Biochemist: The starting design is an antibody Fv against the chemotaxis protein CheA from Desulfovibrio, possibly a single domain of it.

Target sequence: MQGNDEVRSLFEEESRERLAAIERGLLDLEKHGADADQAMIHGIFREAHSVKAGANLLGLKSIESLAHKLENVLEMIRRGELTPTGRIVSILLEGLDALQDLLEDLDGSESRDISRPLERLARVESLRR

Starting design: VH: QVQLVQSGAEVKKPGSSVKVSCKASGGSIFFYAISWVRQAPGQGLEWMGSIKPAIGKINYAQKFQGRVTITADESTSTAYMELSSLRSEDTAVYYCARLGRSGSPHWGQGTLVTVSS VL: DIQMTQSPSSVSASVGDRVTITCRASQGIDLRLNWYQQKPGKAPKLLIYAADYLESGVPSRFSGSGSGTDFTLTISSLQPEDFATYYCQQYGSGITFGQGTKVEIK

Modelled complex:
Amino acid sequence: MQGNDEVRSLFEEESRERLAAIERGLLDLEKHGADADQAMIHGIFREAHSVKAGANLLGLKSIESLAHKLENVLEMIRRGELTPTGRIVSILLEGLDALQDLLEDLDGSESRDISRPLERLARVESLRR
Amino acid sequence: QVQLVQSGAEVKKPGSSVKVSCKASGGSIFFYAISWVRQAPGQGLEWMGSIKPAIGKINYAQKFQGRVTITADESTSTAYMELSSLRSEDTAVYYCARLGRSGSPHWGQGTLVTVSS
Amino acid sequence: DIQMTQSPSSVSASVGDRVTITCRASQGIDLRLNWYQQKPGKAPKLLIYAADYLESGVPSRFSGSGSGTDFTLTISSLQPEDFATYYCQQYGSGITFGQGTKVEIK
């Protein structure tokens, strides 16, 4: 079990930095809206993807689900299918907050109620049709 | 479960400074936007400023700009608020709080600071 | 700074009553509003975050609604433990609290 503990510790450390990068990018997106740097948007999409992949590997389904929803909305923005309005960015930030809370208690993350941030993100995602 | 635990009550003279600590017990302050809020006797809640260690951002309320300094030590999971040039109207309970968009913990137990001659 | 105007400043109510408290922001804040309950001598307690998310452990008789500039906290059936002061708090630009609403026993 020591090898598994080391993998979990590495995931926690790397994910802390990835979530911080996503937050900086979302705050920049909030500030600049449609004028936001495309390279920055692509970067935070990749950070969300990496968190999702790591969570999947470790069986952390709640973290994986939130990261996946964030990834999907960020992809819509990156492709120009969704304009990042103040409301859209607010919903992304609330999802990120929930994800940060799960990361603060990895062992308890699977029992935390995350239904509302998931629901709000799913409504945004459904605009893709 | 993470809790915010504050330093004890203080009595200060006008013109001096006070530094209040806020330690996250059972977790980290890395992702928290730790805010400082005060409440004078019989009055409402007044935000003083915030720090978010994860992104290195500090914001101060305009009223307190120049008198308040907010810092954090991530290695000890402790945030600090220092208020200088104290006056009698600074007598209040000072709270540290997580005032973010989600989650817990929310508030420390409060620190009474009394400013009197 | 975004100003938060709460009304009423106080309400006198009986157990079982429906209580509605409103909060108006001086400019748009989207969903960036929290509601707190405070009892004397205690730190405030979070009830509602992000305008309408119920905090874990808070009874379902509490609900929040609104977006933009107009927000409402509703207590559907007032209980004895709900007599307290309630504050709204915005985080759209900086942080500002409403002046509070005291809910008192009639």
């Amino acid at each position: 079990m020591q090898g598994n503990d080391e993998v979990r510790s590495l995931f926690e450390e790397e994910s802390r930095e990835r979530l911080a990068a996503i937050e900086r990018g979302l705050l920049d997106l909030e500030k600049h809206g449609a004028d936001a740097d495309q390279a920055m948007i692509h970067g935070i999409f990749r950070e969300a993807h990496s968190v999702k992949a790591g969570a999947n590997l470790l069986g952390l389904k709640s973290i994986e689900s939130l990261a996946h929803k964030l990834e999907n909305v960020l992809e819509m923005i990156r492709r120009g299918e969704l304009t990042p309005t103040g409301r859209i960015v607010s919903i992304l930030l609330e999802g990120l907050d929930a994800l940060q809370d799960l990361l603060e208690d990895l062992d308890g993350s699977e029992s935390r109620d995350i239904s509302r941030p998931l629901e709000r993100l799913a409504r945004v995602e459904s605009l893709r049709r | 479960q993470v809790q915010l635990v504050q330093s004890g009550a203080e009595v200060k003279k006008p013109g001096s400074s006070v530094k209040v600590s806020c330690k996250a017990s059972g977790g980290s302050i890395f992702f928290y936007a730790i805010s400082w809020v005060r409440q004078a006797p019989g009055q409402g809640l007044e935000w003083m400023g915030s720090i978010k260690p994860a992104i290195g951002k500090i914001n101060y309320a305009q009223k307190f700009q120049g008198r308040v300094t907010i810092t954090a030590d991530e290695s000890t999971s402790t945030a600090y608020m220092e208020l200088s040039s104290l006056r009698s109207e600074d007598t209040a309970v000072y709270y540290c709080a997580r005032l973010g968009r989600s989650g817990s913990p929310h508030w420390g137990q409060g620190t009474l600071v009394t400013v009197s001659s | 700074d975004i100003q938060m105007t709460q009304s009423p400043s106080s309400v006198s109510a009986s157990v079982g009553d429906r209580v509605t408290i409103t909060c108006r922001a001086s400019q748009g804040i989207d969903l960036r509003l929290n509601w707190y309950q405070q009892k004397p001598g205690k730190a405030p307690k979070l009830l509602i975050y992000a305008a309408d998310y119920l905090e874990s452990g808070v009874p379902s008789r509490f609900s929040g609604s609104g977006s933009g500039t107009d927000f409402t906290l509703t207590i559907s059936s007032l209980q004895p433990e709900d007599f307290a002061t309630y504050y709204c708090q915005q985080y759209g630009s900086g942080i500002t609290f409403g002046q509070g609403t005291k809910v008192e026993i009639k």

How does it sit?

Structural biologist: All structures here are computed, and every statement about binding rests on a predicted interface score rather than a measurement. Numbering is sequential along each chain.

The Fv lies across charged helices. Heavy-chain K52, R98 and R101 form salt bridges with an acidic patch of target E23, D97 and D101, with heavy-chain F31 nestled nearby. The light-chain loops reach target E30, R87, R116 and R120.

Biochemist: What does light-chain Y53->L do?

Structural biologist: Predicted affinity decreases sharply. This CDR-L2 tyrosine rests against target R116 and R120, hydrogen bonding to R120 and the R116 backbone. Leucine lacks the ring and hydroxyl, which may matter here, but the variant has no reliable pose to inspect.

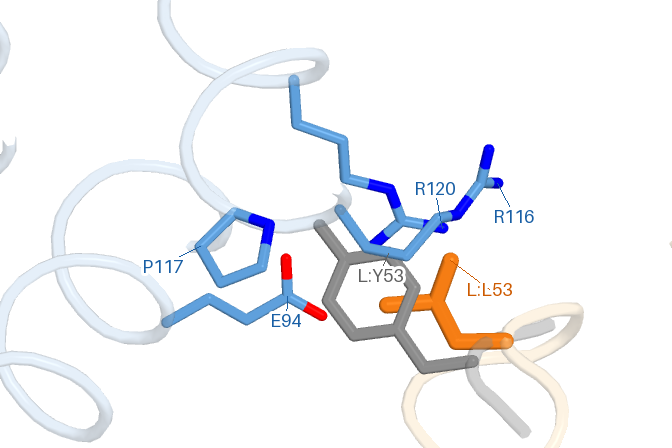
Light-chain Y53->L, with the old side chain gray, the new one orange, and target residues including R116 and R120 blue. Here and below, any dashes link polar atoms that lie close in one sampled model; the description keeps to bonds found in a majority of the models.

Biochemist: And heavy-chain A54->S?

Structural biologist: It ranks higher and becomes the working design. Either residue at this CDR-H2 position hydrogen bonds to target R24 through its backbone. Elsewhere, light-chain R32 gains a hydrogen bond to target S90, while light-chain D52 loses its salt bridge to target R120. The local contacts do not explain the gain.

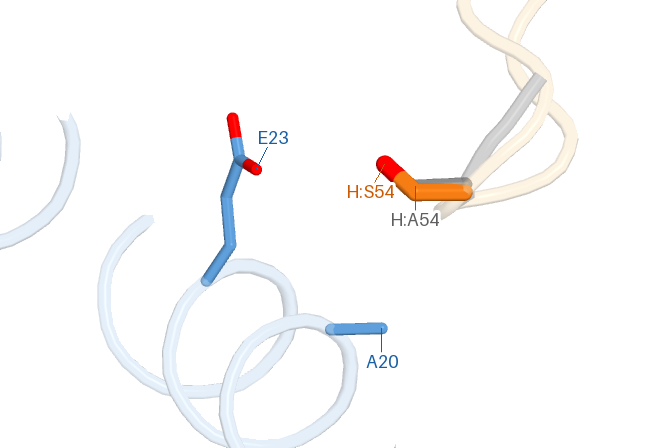
Heavy-chain A54->S beside target A20 and E23.

Biochemist: What about light-chain R32->S?

Structural biologist: Computed binding goes down steeply. The CDR-L1 arginine pairs with target E30 and hydrogen bonds to S90. Serine is uncharged and probably too short to replace those links, and the variant cannot be placed with confidence.

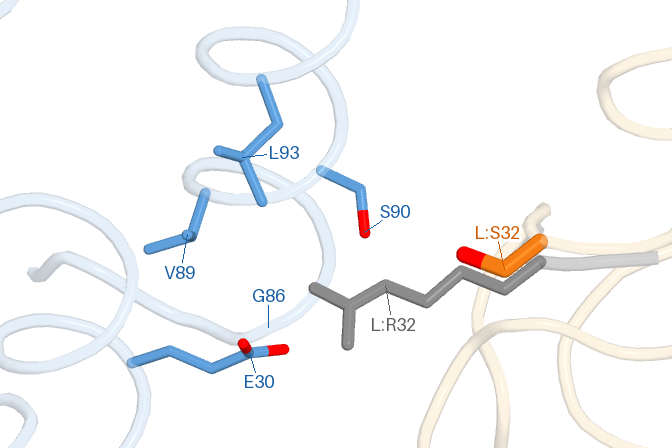
Light-chain R32->S, overlaid on the earlier pose near target E30 and S90.

Biochemist: How does heavy-chain F31->L fare?

Structural biologist: It is predicted to bind more weakly. The CDR-H1 phenylalanine fits among target R16, L19, Q100, L103 and E104, whereas leucine meets R120 in a shifted pose. The salt bridge from heavy-chain R98 to target D101 also disappears. A broad, flat ring probably fills the original site better than a branched side chain.

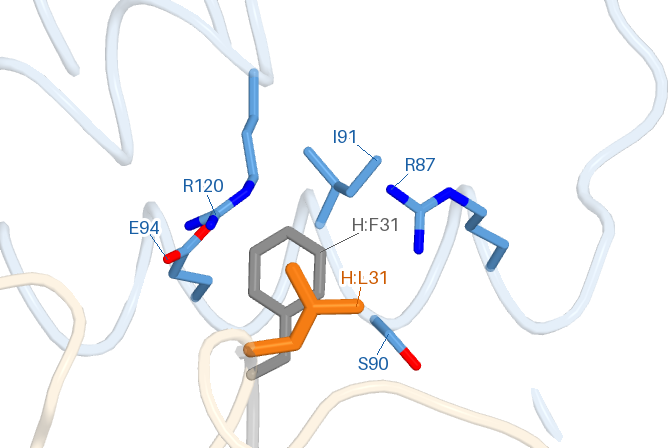
Heavy-chain F31->L near target E94 and R120, with the old binder overlaid on the new pose.

Biochemist: What follows from heavy-chain K52->H?

Structural biologist: The variant ranks far lower. Lysine reaches from CDR-H2 to form a salt bridge with target E23. Histidine is shorter and mostly neutral, so it likely suits this acidic patch poorly, though no dependable pose emerges.

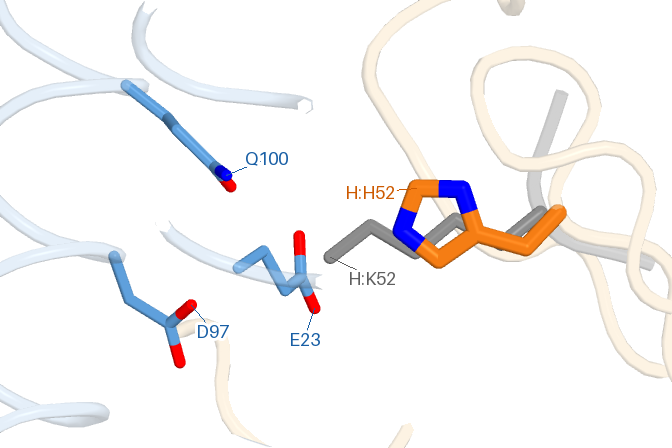
Heavy-chain K52->H, overlaid on the earlier pose near target E23, D97 and Q100.

Biochemist: And heavy-chain S54->K?

Structural biologist: It is greatly inferior by the score. Serine's backbone bonds to target R24, while the lysine variant's placement is uncertain. Since alanine and serine both fit, lysine may be too long, or its charge unwelcome near that arginine.

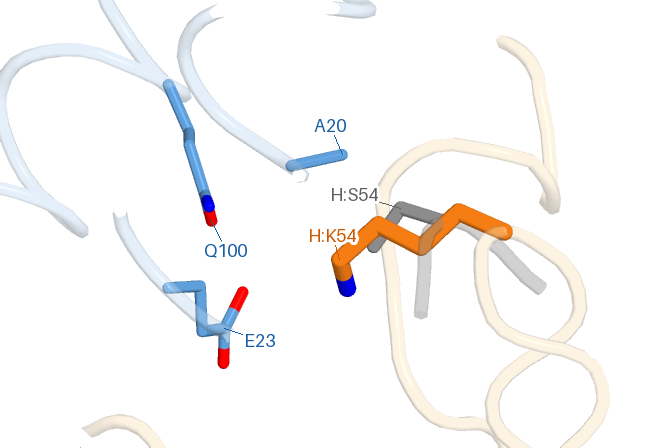
Heavy-chain S54->K, overlaid on the earlier pose near target A20 and E23.

Biochemist: What happens with heavy-chain G103->L?

Structural biologist: Predicted affinity decreases greatly. The CDR-H3 glycine has no consistent target contact. Leucine touches target A98, D101 and P117 and bonds to D101 through its backbone, but the pose shifts and heavy-chain K52 stops packing against target E23. The new contacts apparently come at the expense of the overall fit.

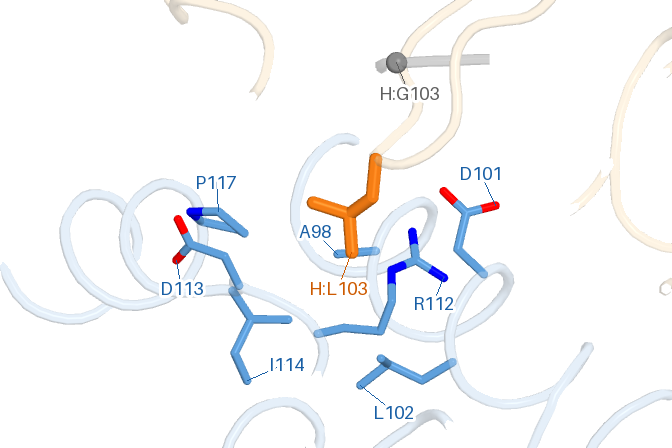
Heavy-chain G103->L among target A98, D101 and P117.

Biochemist: How about light-chain D30->E?

Structural biologist: It is predicted to bind much more weakly. The CDR-L1 aspartate lies against target G86, near the like charge of target E30. Glutamate instead meets target A20 in a displaced pose, and heavy-chain R98 and R101 lose their respective salt bridges to target D101 and E23. Lengthening the acid may aggravate the repulsion.

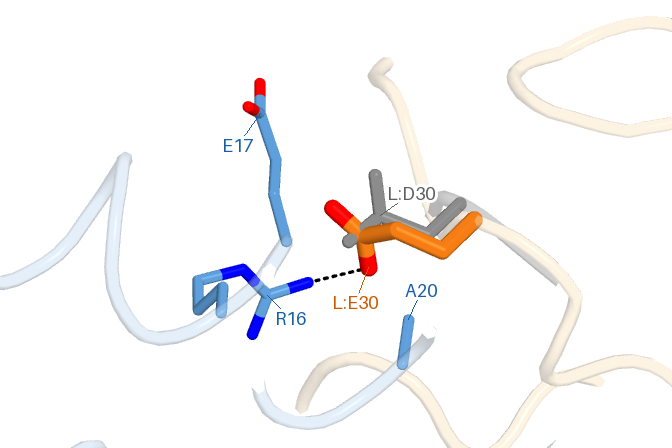
Light-chain D30->E near target R16, E17 and A20, with the old binder overlaid on the new pose.

Biochemist: What of heavy-chain F30->Y with light-chain L31->I?

Structural biologist: Together they rank far lower. Beforehand, the phenylalanine leans on target R16 and the leucine on target R87. No trustworthy pose results, and this pairing cannot tell us whether the added hydroxyl or the altered branching is responsible.

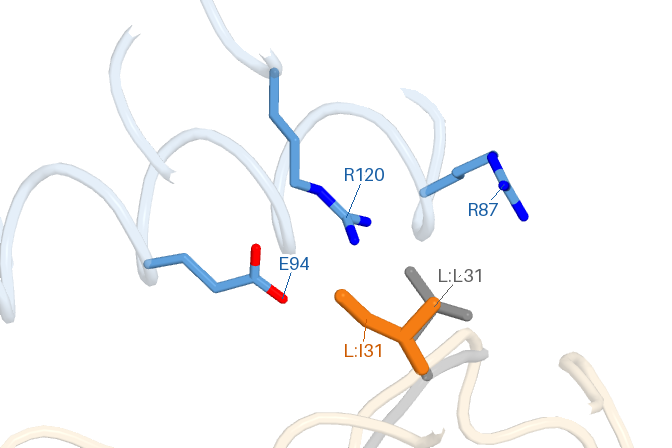
Light-chain L31->I, overlaid on the earlier pose near target R87, E94 and R120.

Biochemist: And heavy-chain Y32->L with heavy-chain S54->Y?

Structural biologist: Computed binding goes down a long way. Neither residue at heavy-chain position 32 contacts the target consistently. Serine's backbone bond to target R24 gives way to tyrosine packing against D97, A98 and P117 in a different pose. Crowding at the serine's old site would fit the lysine result, but either substitution could contribute.

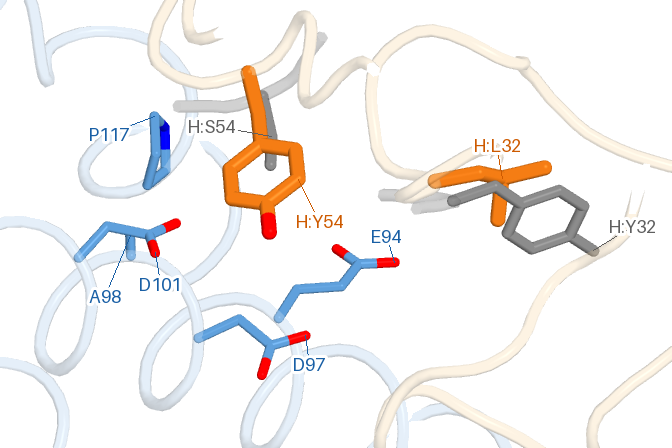
Heavy-chain S54->Y and Y32->L with target D97, A98 and P117, the old binder overlaid on the new pose.

Biochemist: What does heavy-chain F31->L do alongside heavy-chain R98->W?

Structural biologist: That variant is far inferior by the score. It gives up both the ring beside target L19 and L103 and the CDR-H3 charge paired with target D101. Both losses plausibly matter, although its position on the target is unresolved.

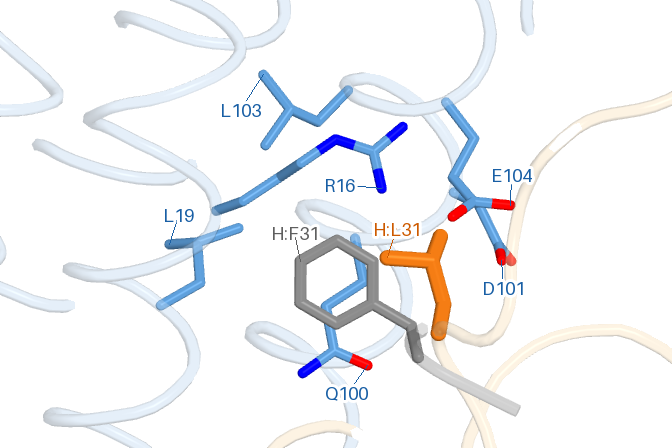
Heavy-chain F31->L, overlaid on the earlier pose near target L19, D101 and L103.

Biochemist: How does light-chain Y53->K compare?

Structural biologist: Predicted affinity decreases steeply. Tyrosine packs against target R116 and R120 and hydrogen bonds to the latter. Lysine would bring positive charge to those arginines, though no firm pose confirms repulsion. Leucine also fares poorly in the starting design, so charge may be only part of the reason.

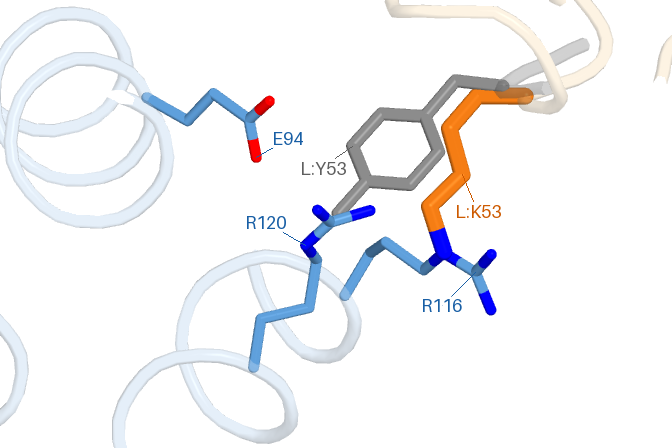
Light-chain Y53->K, overlaid on the earlier pose near target R116 and R120.

Biochemist: And heavy-chain S104->N?

Structural biologist: It is predicted to bind more tightly, so it joins heavy-chain A54->S in the working design. Neither serine nor asparagine makes a lasting target contact here, but heavy-chain I55 gains packing against target A20. An indirect effect through the shape of CDR-H3 is possible, though the contacts do not establish it.

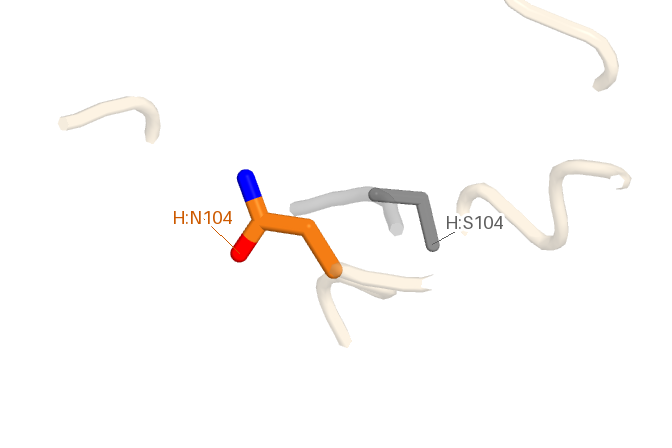
Heavy-chain S104->N, with no target residue close enough to be drawn.

Biochemist: What about heavy-chain F30->Y alone?

Structural biologist: Computed binding is essentially unchanged, and the working design keeps phenylalanine. Tyrosine preserves the contact with target R16 and adds a hydrogen bond to E17, which may merely repay the cost of displacing water. This casts suspicion on light-chain L31->I in the earlier pair, although the background differs.

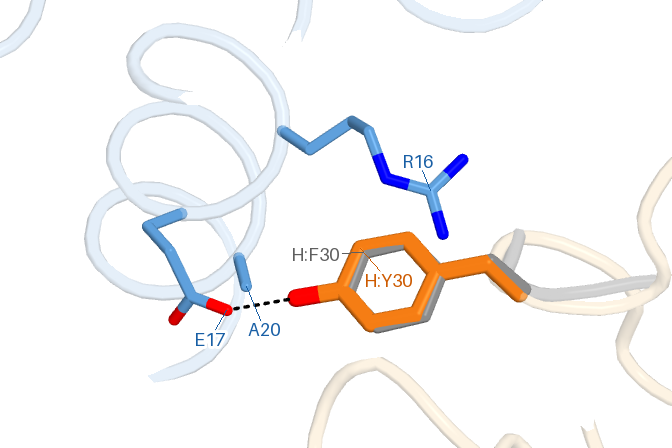
Heavy-chain F30->Y beside target R16, E17 and A20.

Biochemist: How do heavy-chain F31->L and G100->P fare together?

Structural biologist: They rank lower. Leucine keeps target R16 and Q100 but loses L19, L103 and E104. In CDR-H3, proline just grazes target D97, where glycine has no stable contact. Heavy-chain K52 also loses a hydrogen bond to target Q100, and heavy-chain I55 leaves target A20. The decline resembles that of F31->L alone, leaving proline's effect unclear.

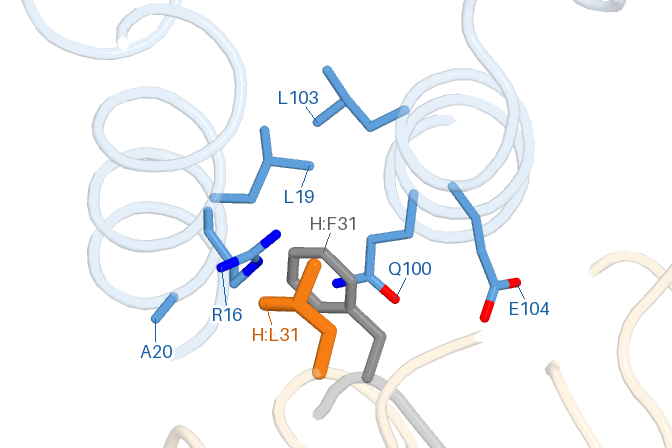
Heavy-chain F31->L among target R16, L19, Q100 and L103.

Biochemist: And heavy-chain F31->L with light-chain L31->I?

Structural biologist: The pair is predicted to bind far more weakly. It alters both the ring beside target L19 and the leucine against target R87, and yields no convincing pose. Both variants containing light-chain L31->I suffer badly, but neither isolates it.

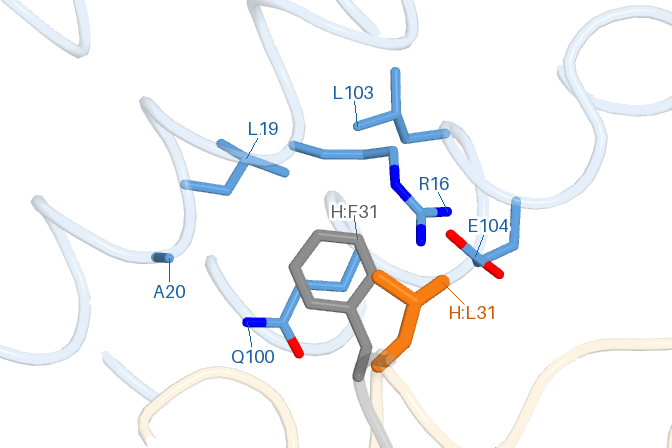
Heavy-chain F31->L, overlaid on the earlier pose near target R16, L19 and L103.

Biochemist: What about heavy-chain G100->P with light-chain Y53->L?

Structural biologist: Predicted affinity increases, and both enter the working design. Leucine still lies against target R116 and R120, without tyrosine's hydrogen bond. Proline only brushes target D97, but that aspartate gains a salt bridge from heavy-chain K52 and a hydrogen bond from the backbone of heavy-chain S102.

Replacing flexible glycine with proline may steady CDR-H3, yet neither substitution can take the credit alone. Light-chain Y53->L ranks far lower in the starting design, so its effect seems to depend on the surrounding sequence.

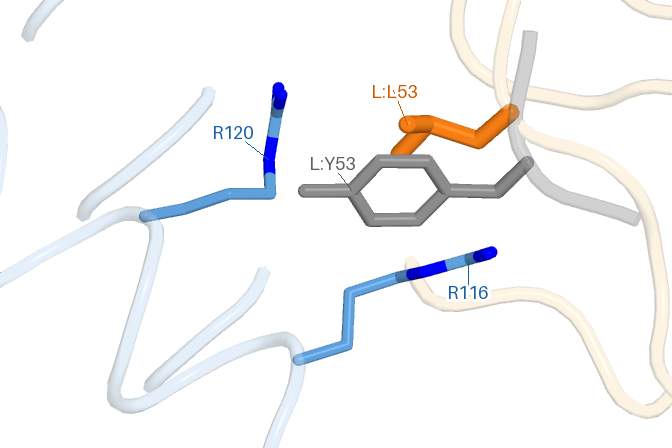
Light-chain Y53->L beside target R116 and R120.

Biochemist: Which design is best overall?

Structural biologist: The one carrying heavy-chain A54->S, G100->P and S104->N with light-chain Y53->L. It is predicted to bind far more tightly than the start, with a confidently modelled interface.

Final design: VH: QVQLVQSGAEVKKPGSSVKVSCKASGGSIFFYAISWVRQAPGQGLEWMGSIKPSIGKINYAQKFQGRVTITADESTSTAYMELSSLRSEDTAVYYCARLPRSGNPHWGQGTLVTVSS VL: DIQMTQSPSSVSASVGDRVTITCRASQGIDLRLNWYQQKPGKAPKLLIYAADLLESGVPSRFSGSGSGTDFTLTISSLQPEDFATYYCQQYGSGITFGQGTKVEIK

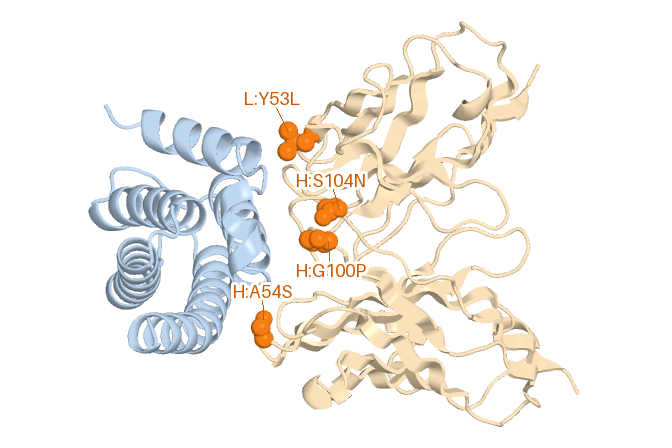
The whole final complex, with the target pale blue, the binder pale orange, and side chains that differ from the start as orange spheres.

Biochemist: So what does this target want from a binder?

Structural biologist: The predictions favor long, positive side chains facing its acids: heavy-chain K52 and R101 at target E23 and D97, heavy-chain R98 at target D101, and light-chain R32 at target E30.

Around those charges, they favor close packing, with phenylalanine at heavy-chain position 31, either phenylalanine or tyrosine at 30, and heavy-chain I55 against target A20, E23 and R24. Light-chain L31 is best retained beside target R87. Light-chain position 53 suits an uncharged side chain against target R116 and R120, with leucine favored only in the design that also has heavy-chain S54, P100 and N104.

The predictions argue against bulk at heavy-chain positions 54 and 103, a longer acid at light-chain position 30, lysine at light-chain position 53, and removing the positive charges that anchor the interface. Added contacts alone are a poor guide, since the favored substitutions all preserve the existing pose and the network around the acidic patch.